Researcher: The target is a WXG100 family type VII secretion target from Nocardia, with this sequence: MSHSVDLDLLDSVIARLKGFEEFFVDQITAFDTAISRLQTGWEGDAATAQADAHRRLMAAAQDIRDGVGDMRRAAEAAHTNYTQAIAANVAMWRS

The starting design is a 77-residue minibinder: MAIEEYAVELVEKYSDEEALEILKEEYSDDAAEVAFLGAKILRMLRKNAKDFPIMRRFAKIFKEIYEEILEAMERNQ

Modelled complex:
């Protein structure tokens, strides 16, 4: 048997997902700024390895940010579709 | 097994297209998309948490949100 949809909970969690999206961007941006300041004056192979790691982190962060945005939009679309399906079912029962 | 861990296993074992199709057997198309995208995000966070501790905190927070969003789409009456 299929589970029912909890639209109020879905609304609440979509808002939390948007909050996470903003929090993630803010934290990664602050981290990027801090690391960029520290990289001034680094030398040698250790500095090269650290710059590579930083670049890989920021690339991964961009991919994660894009994914979270896509997930939020998919969840918002799901909420809209559930709402329309429920309205159609209610209209059917009024006959 | 927890539904989020099942979804992560699917995206690890199968191509994106195959994993999404399997999820559509258990969810509506919309819910399957959300489950699929969330699983990819959680996997990326966990992989990067091995090298970047900041990602560990993100993985914990995101996992809680992901669990609840899937529960909202799958709740018993």
């Amino acid at each position: 048997m299929s589970h029912s949809v909890d639209l109020d909970l879905l609304d609440s969690v979509i808002a939390r997902l948007k909050g996470f999206e903003e929090f993630f961007v803010d934290q990664i941006t602050a981290f990027d700024t801090a690391i960029s300041r520290l990289q001034t004056g680094w030398e040698g192979d250790a500095a090269t390895a650290q710059a590579d790691a930083h670049r890989r982190l920021m690339a991964a962060a961009q991919d994660i940010r894009d994914g979270v945005g896509d997930m939020r939009r998919a969840a918002e679309a799901a909420h809209t579709n559930y709402t329309q399906a429920i309205a159609a079912n209610v209209a059917m029962w009024r006959s | 097994m927890a539904i989020e861990e099942y979804a992560v296993e699917l995206v690890e074992k199968y191509s994106d297209e195959e994993a999404l199709e399997i999820l559509k057997e258990e969810y509506s198309d919309d819910a399957a998309e959300v489950a699929f995208l969330g699983a990819k995000i959680l996997r990326m966070l966990r992989k990067n948490a091995k090298d970047f501790p900041i990602m560990r905190r993100f993985a914990k927070i995101f996992k809680e949100i992901y669990e609840e969003i899937l529960e909202a789409m799958e709740r018993n009456q």

How does it sit?

Modeller: Its third and fourth helices lie against the target's helices, covering hydrophobic target residues such as Phe20, Phe24, Ile64 and Met71. Binder Glu68 forms a salt bridge with target Arg16. All structures and binding effects here are computed, not measured, and may be mistaken.

Researcher: What do the replacements Met44Arg, Met55Phe and Ile69Leu do?

Modeller: Predicted binding is improved, making this candidate the current lead. On helix 3, Arg44 turns a packing contact with target Asp63 into a salt bridge. On helix 4, Phe55 keeps methionine's contacts with target Phe24, Leu57, Ala61 and Ile64, while Leu69 adds target Ala75. Charge pairing and fuller packing may both contribute.

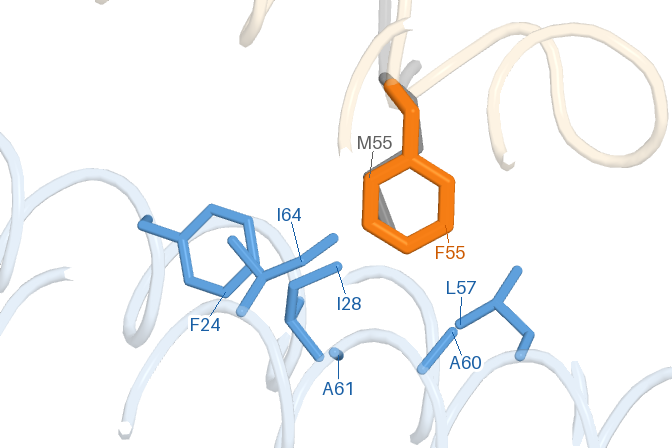
Met55Phe near target Phe24, Leu57 and Ile64, with the old side chain gray, the new one orange and target residues blue. Here and below, any dashes link polar atoms that lie close in one sampled model; some don't hold up in repeat predictions, and the text doesn't count them.

Researcher: And adding Tyr6Arg, Phe58Val and Met73Phe?

Modeller: Together they are expected to enhance affinity, and all are kept. In the binder's tail, Phe73 settles against target Val5, Leu10, Ala78 and Tyr82, a patch methionine only grazed. That may outweigh Val58 losing target Phe23, Gln27 and Ile28. Position 6, on helix 1, makes no lasting contact either way.

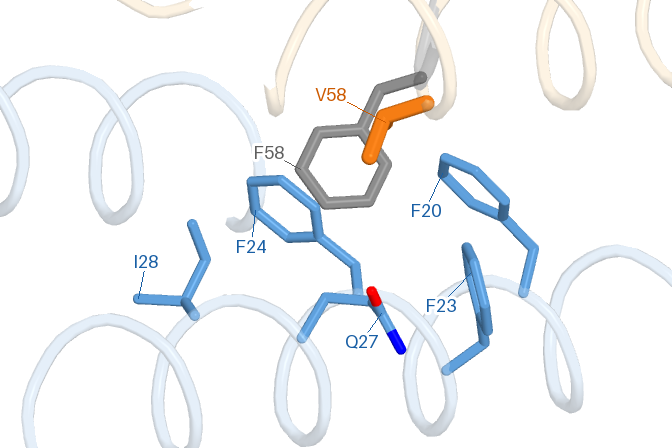
Phe58Val beside target Phe20, Phe23 and Phe24.

Researcher: What about Ala72Glu?

Modeller: Predicted binding is greatly reduced, so alanine stays. At the end of helix 4, Ala72 rests on target Leu9 and Leu10 and shares a backbone hydrogen bond with target Asp6. Glutamate keeps the packing but loses that bond and brings a negative charge near the aspartate, probably repelling it.

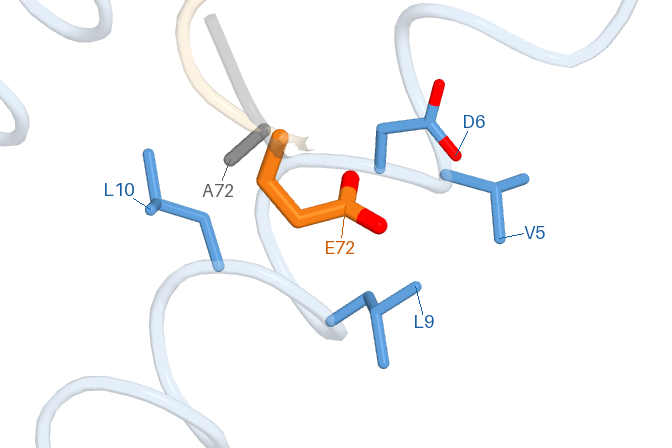
Ala72Glu near target Asp6, Leu9 and Leu10.

Researcher: How do Phe52Val and Ile65Phe fare?

Modeller: This candidate is expected to be a weaker binder and is dropped. In the loop between the contacting helices, Val52 trades target Ala53 for Phe31. Phe65 adds target Arg16 to Leu17 and Phe20. Either the smaller loop residue or the bulkier helix residue could fit less well.

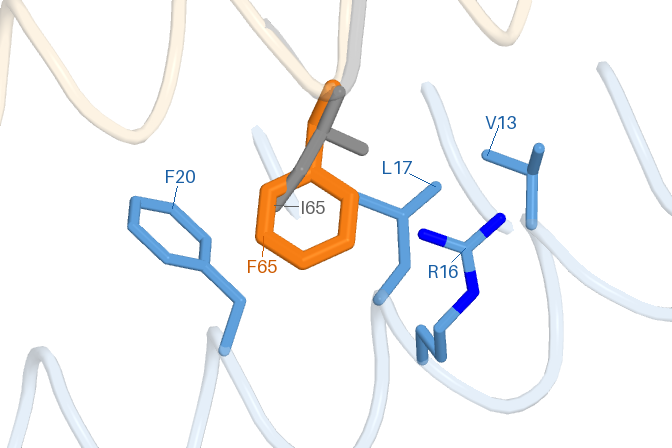
Ile65Phe beside target Arg16, Leu17 and Phe20.

Researcher: What happens with Asp30Pro, Tyr66Met and Glu68Tyr?

Modeller: Predicted binding falls sharply, and the binder cannot be placed reliably. In the current lead, which stays, Asp30 lies against target Ala78 and Tyr82, Tyr66 brushes target Met71, and Glu68 pairs with target Arg16. Losing that pair or putting proline in helix 3 might be responsible.

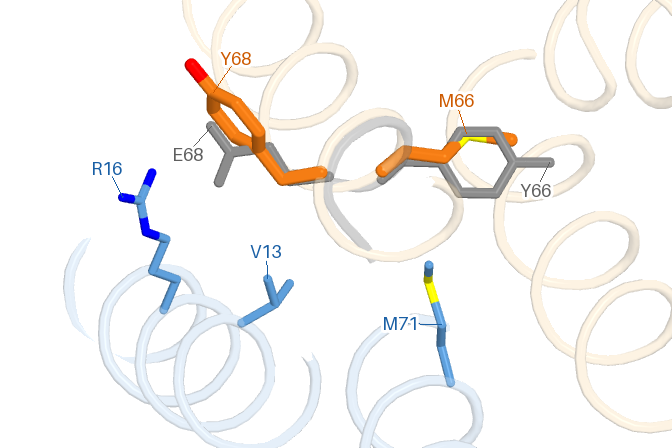
Glu68Tyr and Tyr66Met with target Val13, Arg16 and Met71.

Researcher: And Val34Tyr, Ile54Val and Gln77Val?

Modeller: They are expected to reduce affinity and are discarded. Tyr34 gains a hydrogen bond to the backbone of target Ala74 but gives up valine's contact with target Met71, possibly a poor exchange. Val54 keeps isoleucine's partners, and the binder's terminal residue hardly engages in either form.

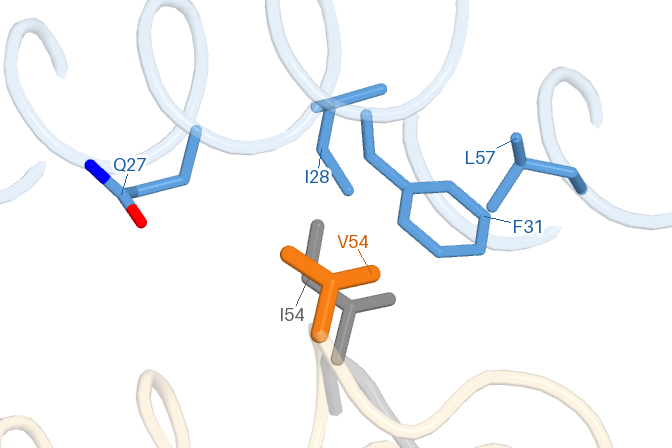
Ile54Val near target Gln27, Ile28 and Phe31.

Researcher: What does Leu37Phe do alone?

Modeller: Predicted binding is reduced, so leucine remains. From helix 3, the ring reaches target Asp70 and Ala74 as well as leucine's partner, Met71. These wider contacts do not explain the decline.

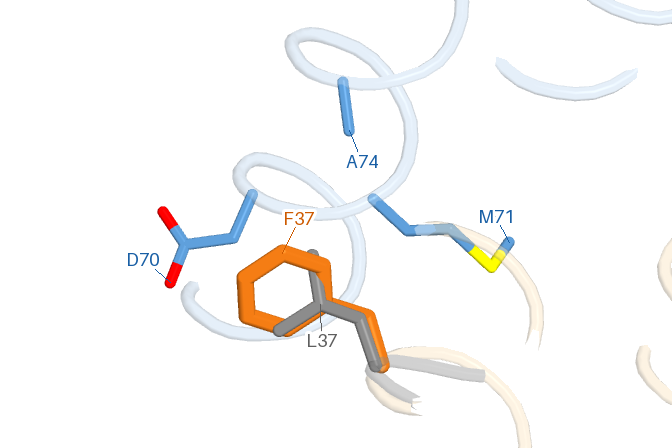
Leu37Phe beside target Asp70, Met71 and Ala74.

Researcher: How about Glu71Ala with Gln77Arg?

Modeller: Predicted binding is essentially unchanged, and the current lead stands. Ala71 loses most of glutamate's contact with target Leu9, and Arg77 finds no stable partner. Both binder positions appear peripheral.

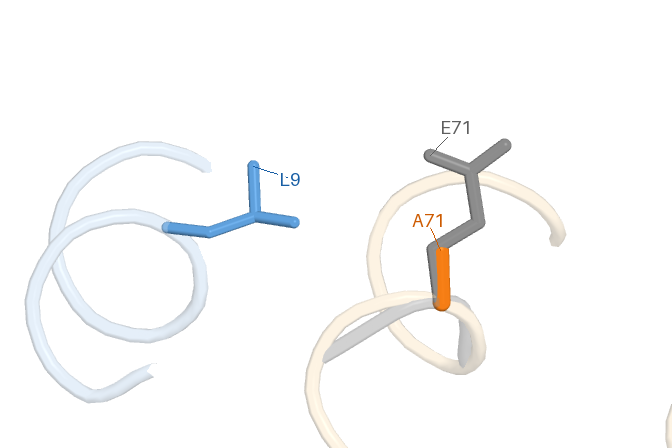
Glu71Ala next to target Leu9.

Researcher: And Ala72Glu with Phe73Glu?

Modeller: A much weaker binder is expected, with no dependable placement, so neither is kept. The pair presumably combines repulsion near target Asp6 with loss of the ring that covered target Val5, Leu10, Ala78 and Tyr82.

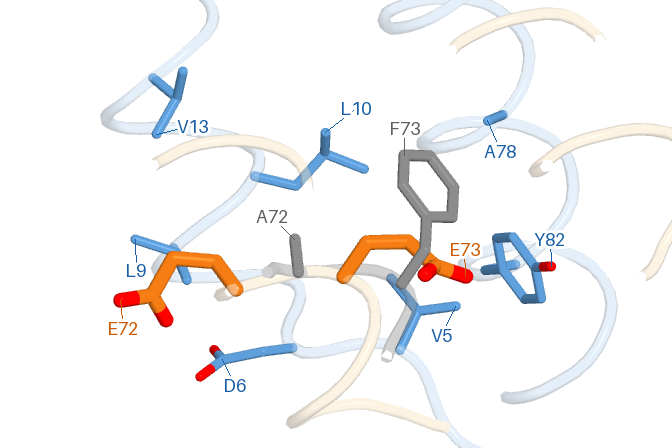
Ala72Glu and Phe73Glu, laid onto the earlier design's pose, near target Asp6, Leu10 and Tyr82.

Researcher: What comes of Leu37Ile and Ile65Trp?

Modeller: They are expected to reduce affinity substantially and are set aside. In the current lead, Leu37 touches target Met71, and Ile65 touches target Leu17 and Phe20. Tryptophan may be too large there, but this candidate's arrangement is too uncertain to show new contacts.

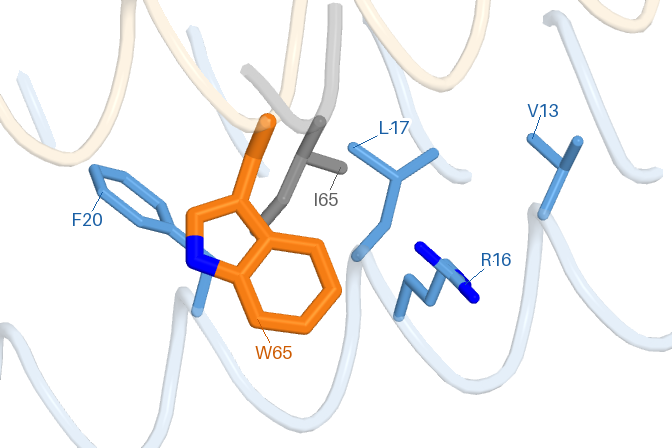
Ile65Trp with target Val13, Arg16, Leu17 and Phe20.

Researcher: What about Asp51Glu?

Modeller: Predicted binding is improved, and this becomes the current lead. Aspartate, at the end of helix 3, has no steady partner, whereas glutamate forms a salt bridge with target Arg56. One extra methylene apparently brings the same charge within reach.

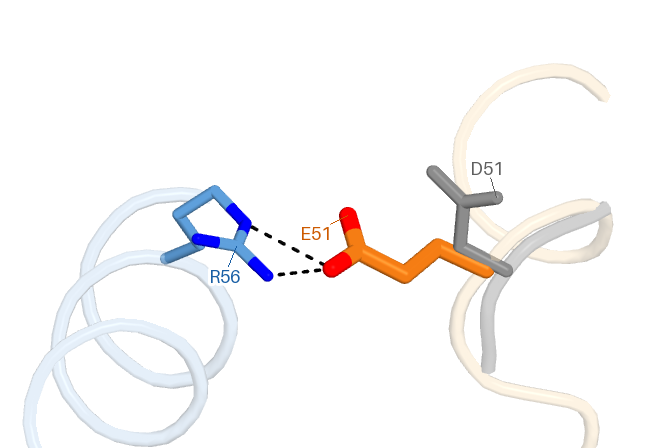
Asp51Glu beside target Arg56.

Researcher: How do Leu37Val and Leu45Ile compare with that?

Modeller: Predicted binding is reduced, so both leucines stay. Val37 still meets target Met71 and adds Asp70, and Ile45 retains target Ile64. However, binder Val34 and Ile41 both lose target Met71, suggesting that these beta-branched replacements shift how helix 3 sits.

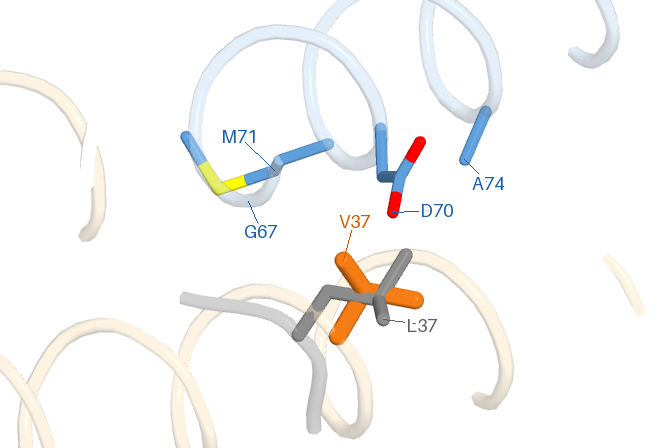
Leu37Val near target Asp70 and Met71.

Researcher: And Ile41Val with Val58Phe?

Modeller: This candidate is expected to be a stronger binder and takes over as the current lead. The restored Phe58 regains target Phe23, Gln27 and Ile28 alongside Phe20 and Phe24. Val41 keeps target Gly67 and Val68 but loses Met71. The ring plausibly suits this aromatic patch, and its earlier removal may have been masked by accompanying replacements, though neither candidate isolates it.

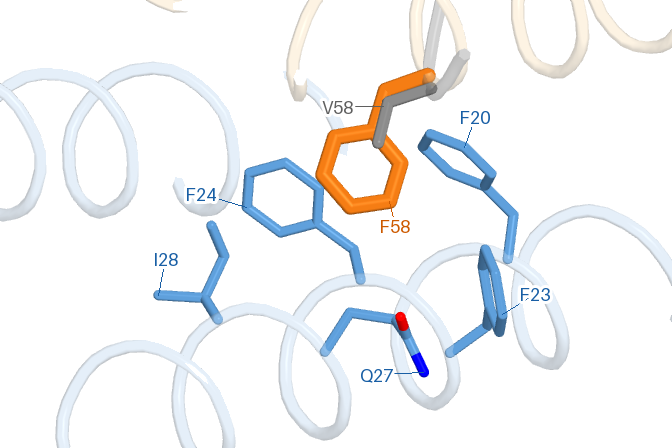
Val58Phe among target Phe20, Phe23, Phe24, Gln27 and Ile28.

Researcher: What do Arg44Tyr, Phe55Trp and Glu71Thr give?

Modeller: Lower affinity is expected, and none carries forward. Tyr44 packs more widely but exchanges the salt bridge to target Asp63 for a hydrogen bond. Trp55 adds target Ile28, and position 71 still only skims target Leu9. Lost charge pairing or crowding could outweigh the additions.

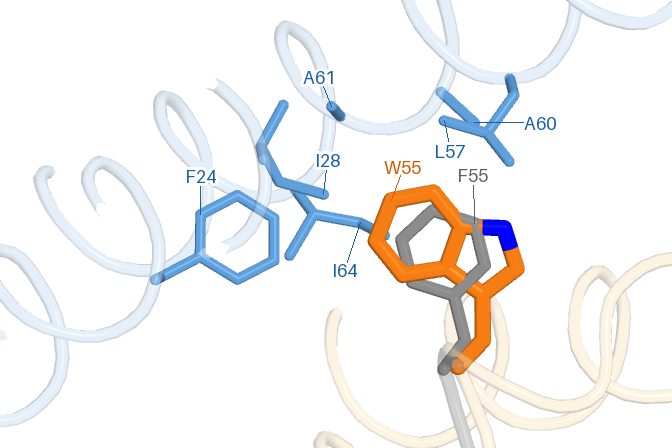
Phe55Trp with target Phe24, Ile28, Leu57 and Ile64.

Researcher: And Glu51Trp with Phe55Tyr?

Modeller: Predicted binding is greatly reduced, leaving the current lead in place. Trp51 forfeits the salt bridge to target Arg56. Tyr55 hydrogen-bonds to the backbone of target Leu57 and Ala61, but that may not repay burying a hydroxyl in a hydrophobic pocket.

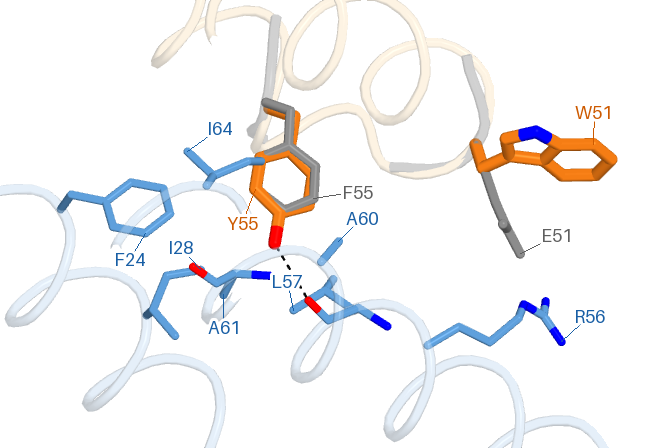
Phe55Tyr and Glu51Trp near target Phe24, Arg56, Leu57 and Ala61.

Researcher: How about Leu37Val, Leu45Lys and Glu68Tyr?

Modeller: This candidate is expected to bind far more weakly and is dropped. Tyr68 touches target Arg16 without glutamate's salt bridge. Lys45 puts a charge against hydrophobic target Ile64, albeit with a hydrogen bond to its backbone. Both changes could be costly, while Val37 keeps its partners and adds target Ala74.

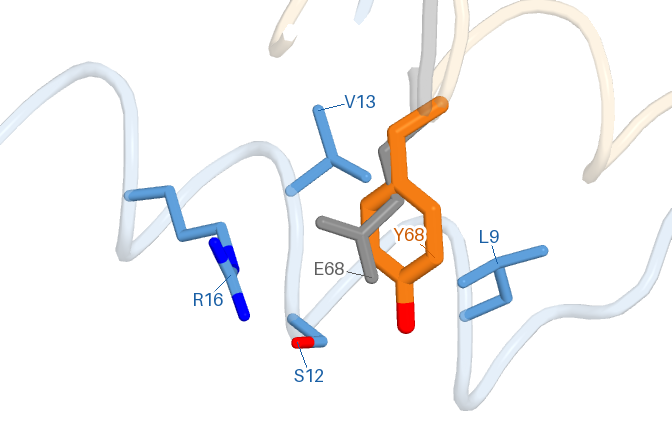
Glu68Tyr beside target Leu9, Val13 and Arg16.

Researcher: What happens with Arg44Lys and Leu45Val?

Modeller: They leave predicted binding about the same and are not adopted. Lys44 preserves the salt bridge with target Asp63, and Val45 still rests on target Ile64. Keeping the charge and the hydrophobic character seems sufficient here.

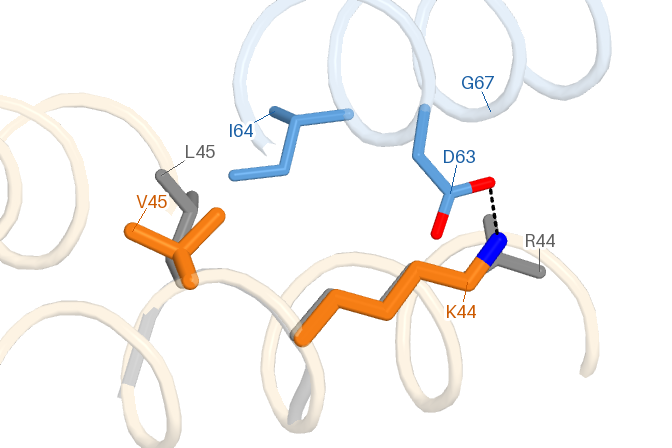
Arg44Lys and Leu45Val with target Asp63 and Ile64.

Researcher: And Phe52Leu, Phe55Ile and Arg57Lys?

Modeller: These are expected to reduce affinity, so the current lead holds. Leu52 loses target Ala53 and Arg56, and Ile55 loses target Ala60 and Ala61. A new hydrogen bond from Lys57 to target Gln27 apparently cannot make up for the missing rings.

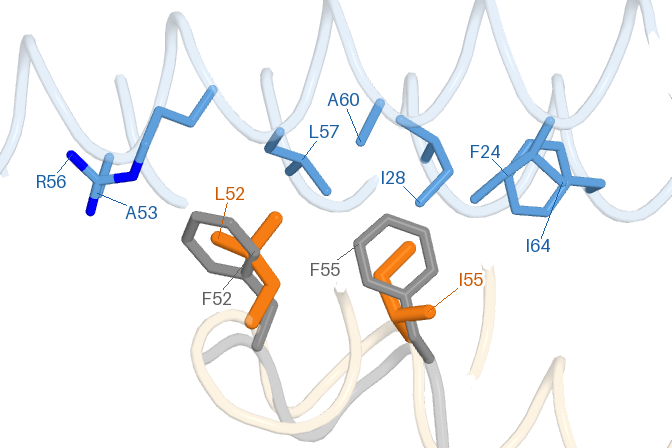
Phe55Ile and Phe52Leu near target Phe24, Ala53, Leu57 and Ile64.

Researcher: What about Leu37Tyr, Ile54Met and Glu74Phe?

Modeller: Predicted binding is effectively unchanged, and they are not retained. Tyr37 keeps target Asp70 and Met71, Met54 meets target Ile28 more fully, and Phe74 loses a hydrogen bond to target Ser4. Binder Arg75 gains a salt bridge with target Asp6, so gains and losses may cancel.

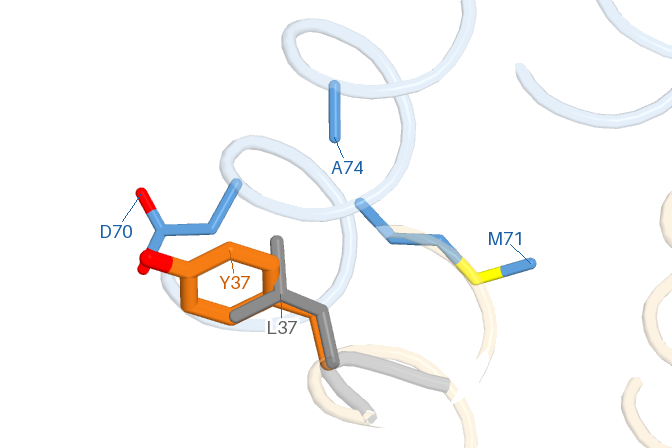
Leu37Tyr beside target Asp70, Met71 and Ala74.

Researcher: Which design is best overall?

Modeller: The one carrying Tyr6Arg, Ile41Val, Met44Arg, Asp51Glu, Met55Phe, Ile69Leu and Met73Phe, with Phe58 restored: MAIEERAVELVEKYSDEEALEILKEEYSDDAAEVAFLGAKVLRRLRKNAKEFPIFRRFAKIFKEIYEELLEAFERNQ

It is expected to be a much stronger binder than the starting design, and its interface is predicted with confidence.

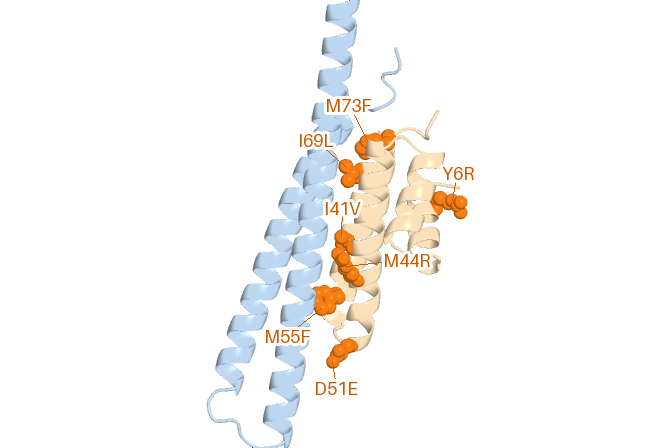
The final complex, with the target pale blue, the binder pale orange and side chains that differ from the start as orange spheres.

Researcher: So what does this target want from a binder?

Modeller: The predictions favor a hydrophobic face rich in phenylalanine: Phe52 on target Leu57, Phe55 between target Phe24 and Ile64, Phe58 and Phe62 around target Phe20, and Phe73 by target Val5 and Leu10. Aliphatic side chains at binder positions 34, 37, 41, 45, 65 and 69 complete that face. Around it, they favor glutamates at 51 and 68 for target Arg56 and Arg16, and arginine or lysine at 44 for target Asp63. Small, uncharged alanine suits position 72.

They disfavor glutamate at binder position 72, near target Asp6, and phenylalanine at 37, although tyrosine there is tolerated in combination. Less certainly, because the replacements come in groups, they argue against large rings at 65, swapping out Phe55, putting charge at 45 or 73, and trading salt bridges for aromatic side chains.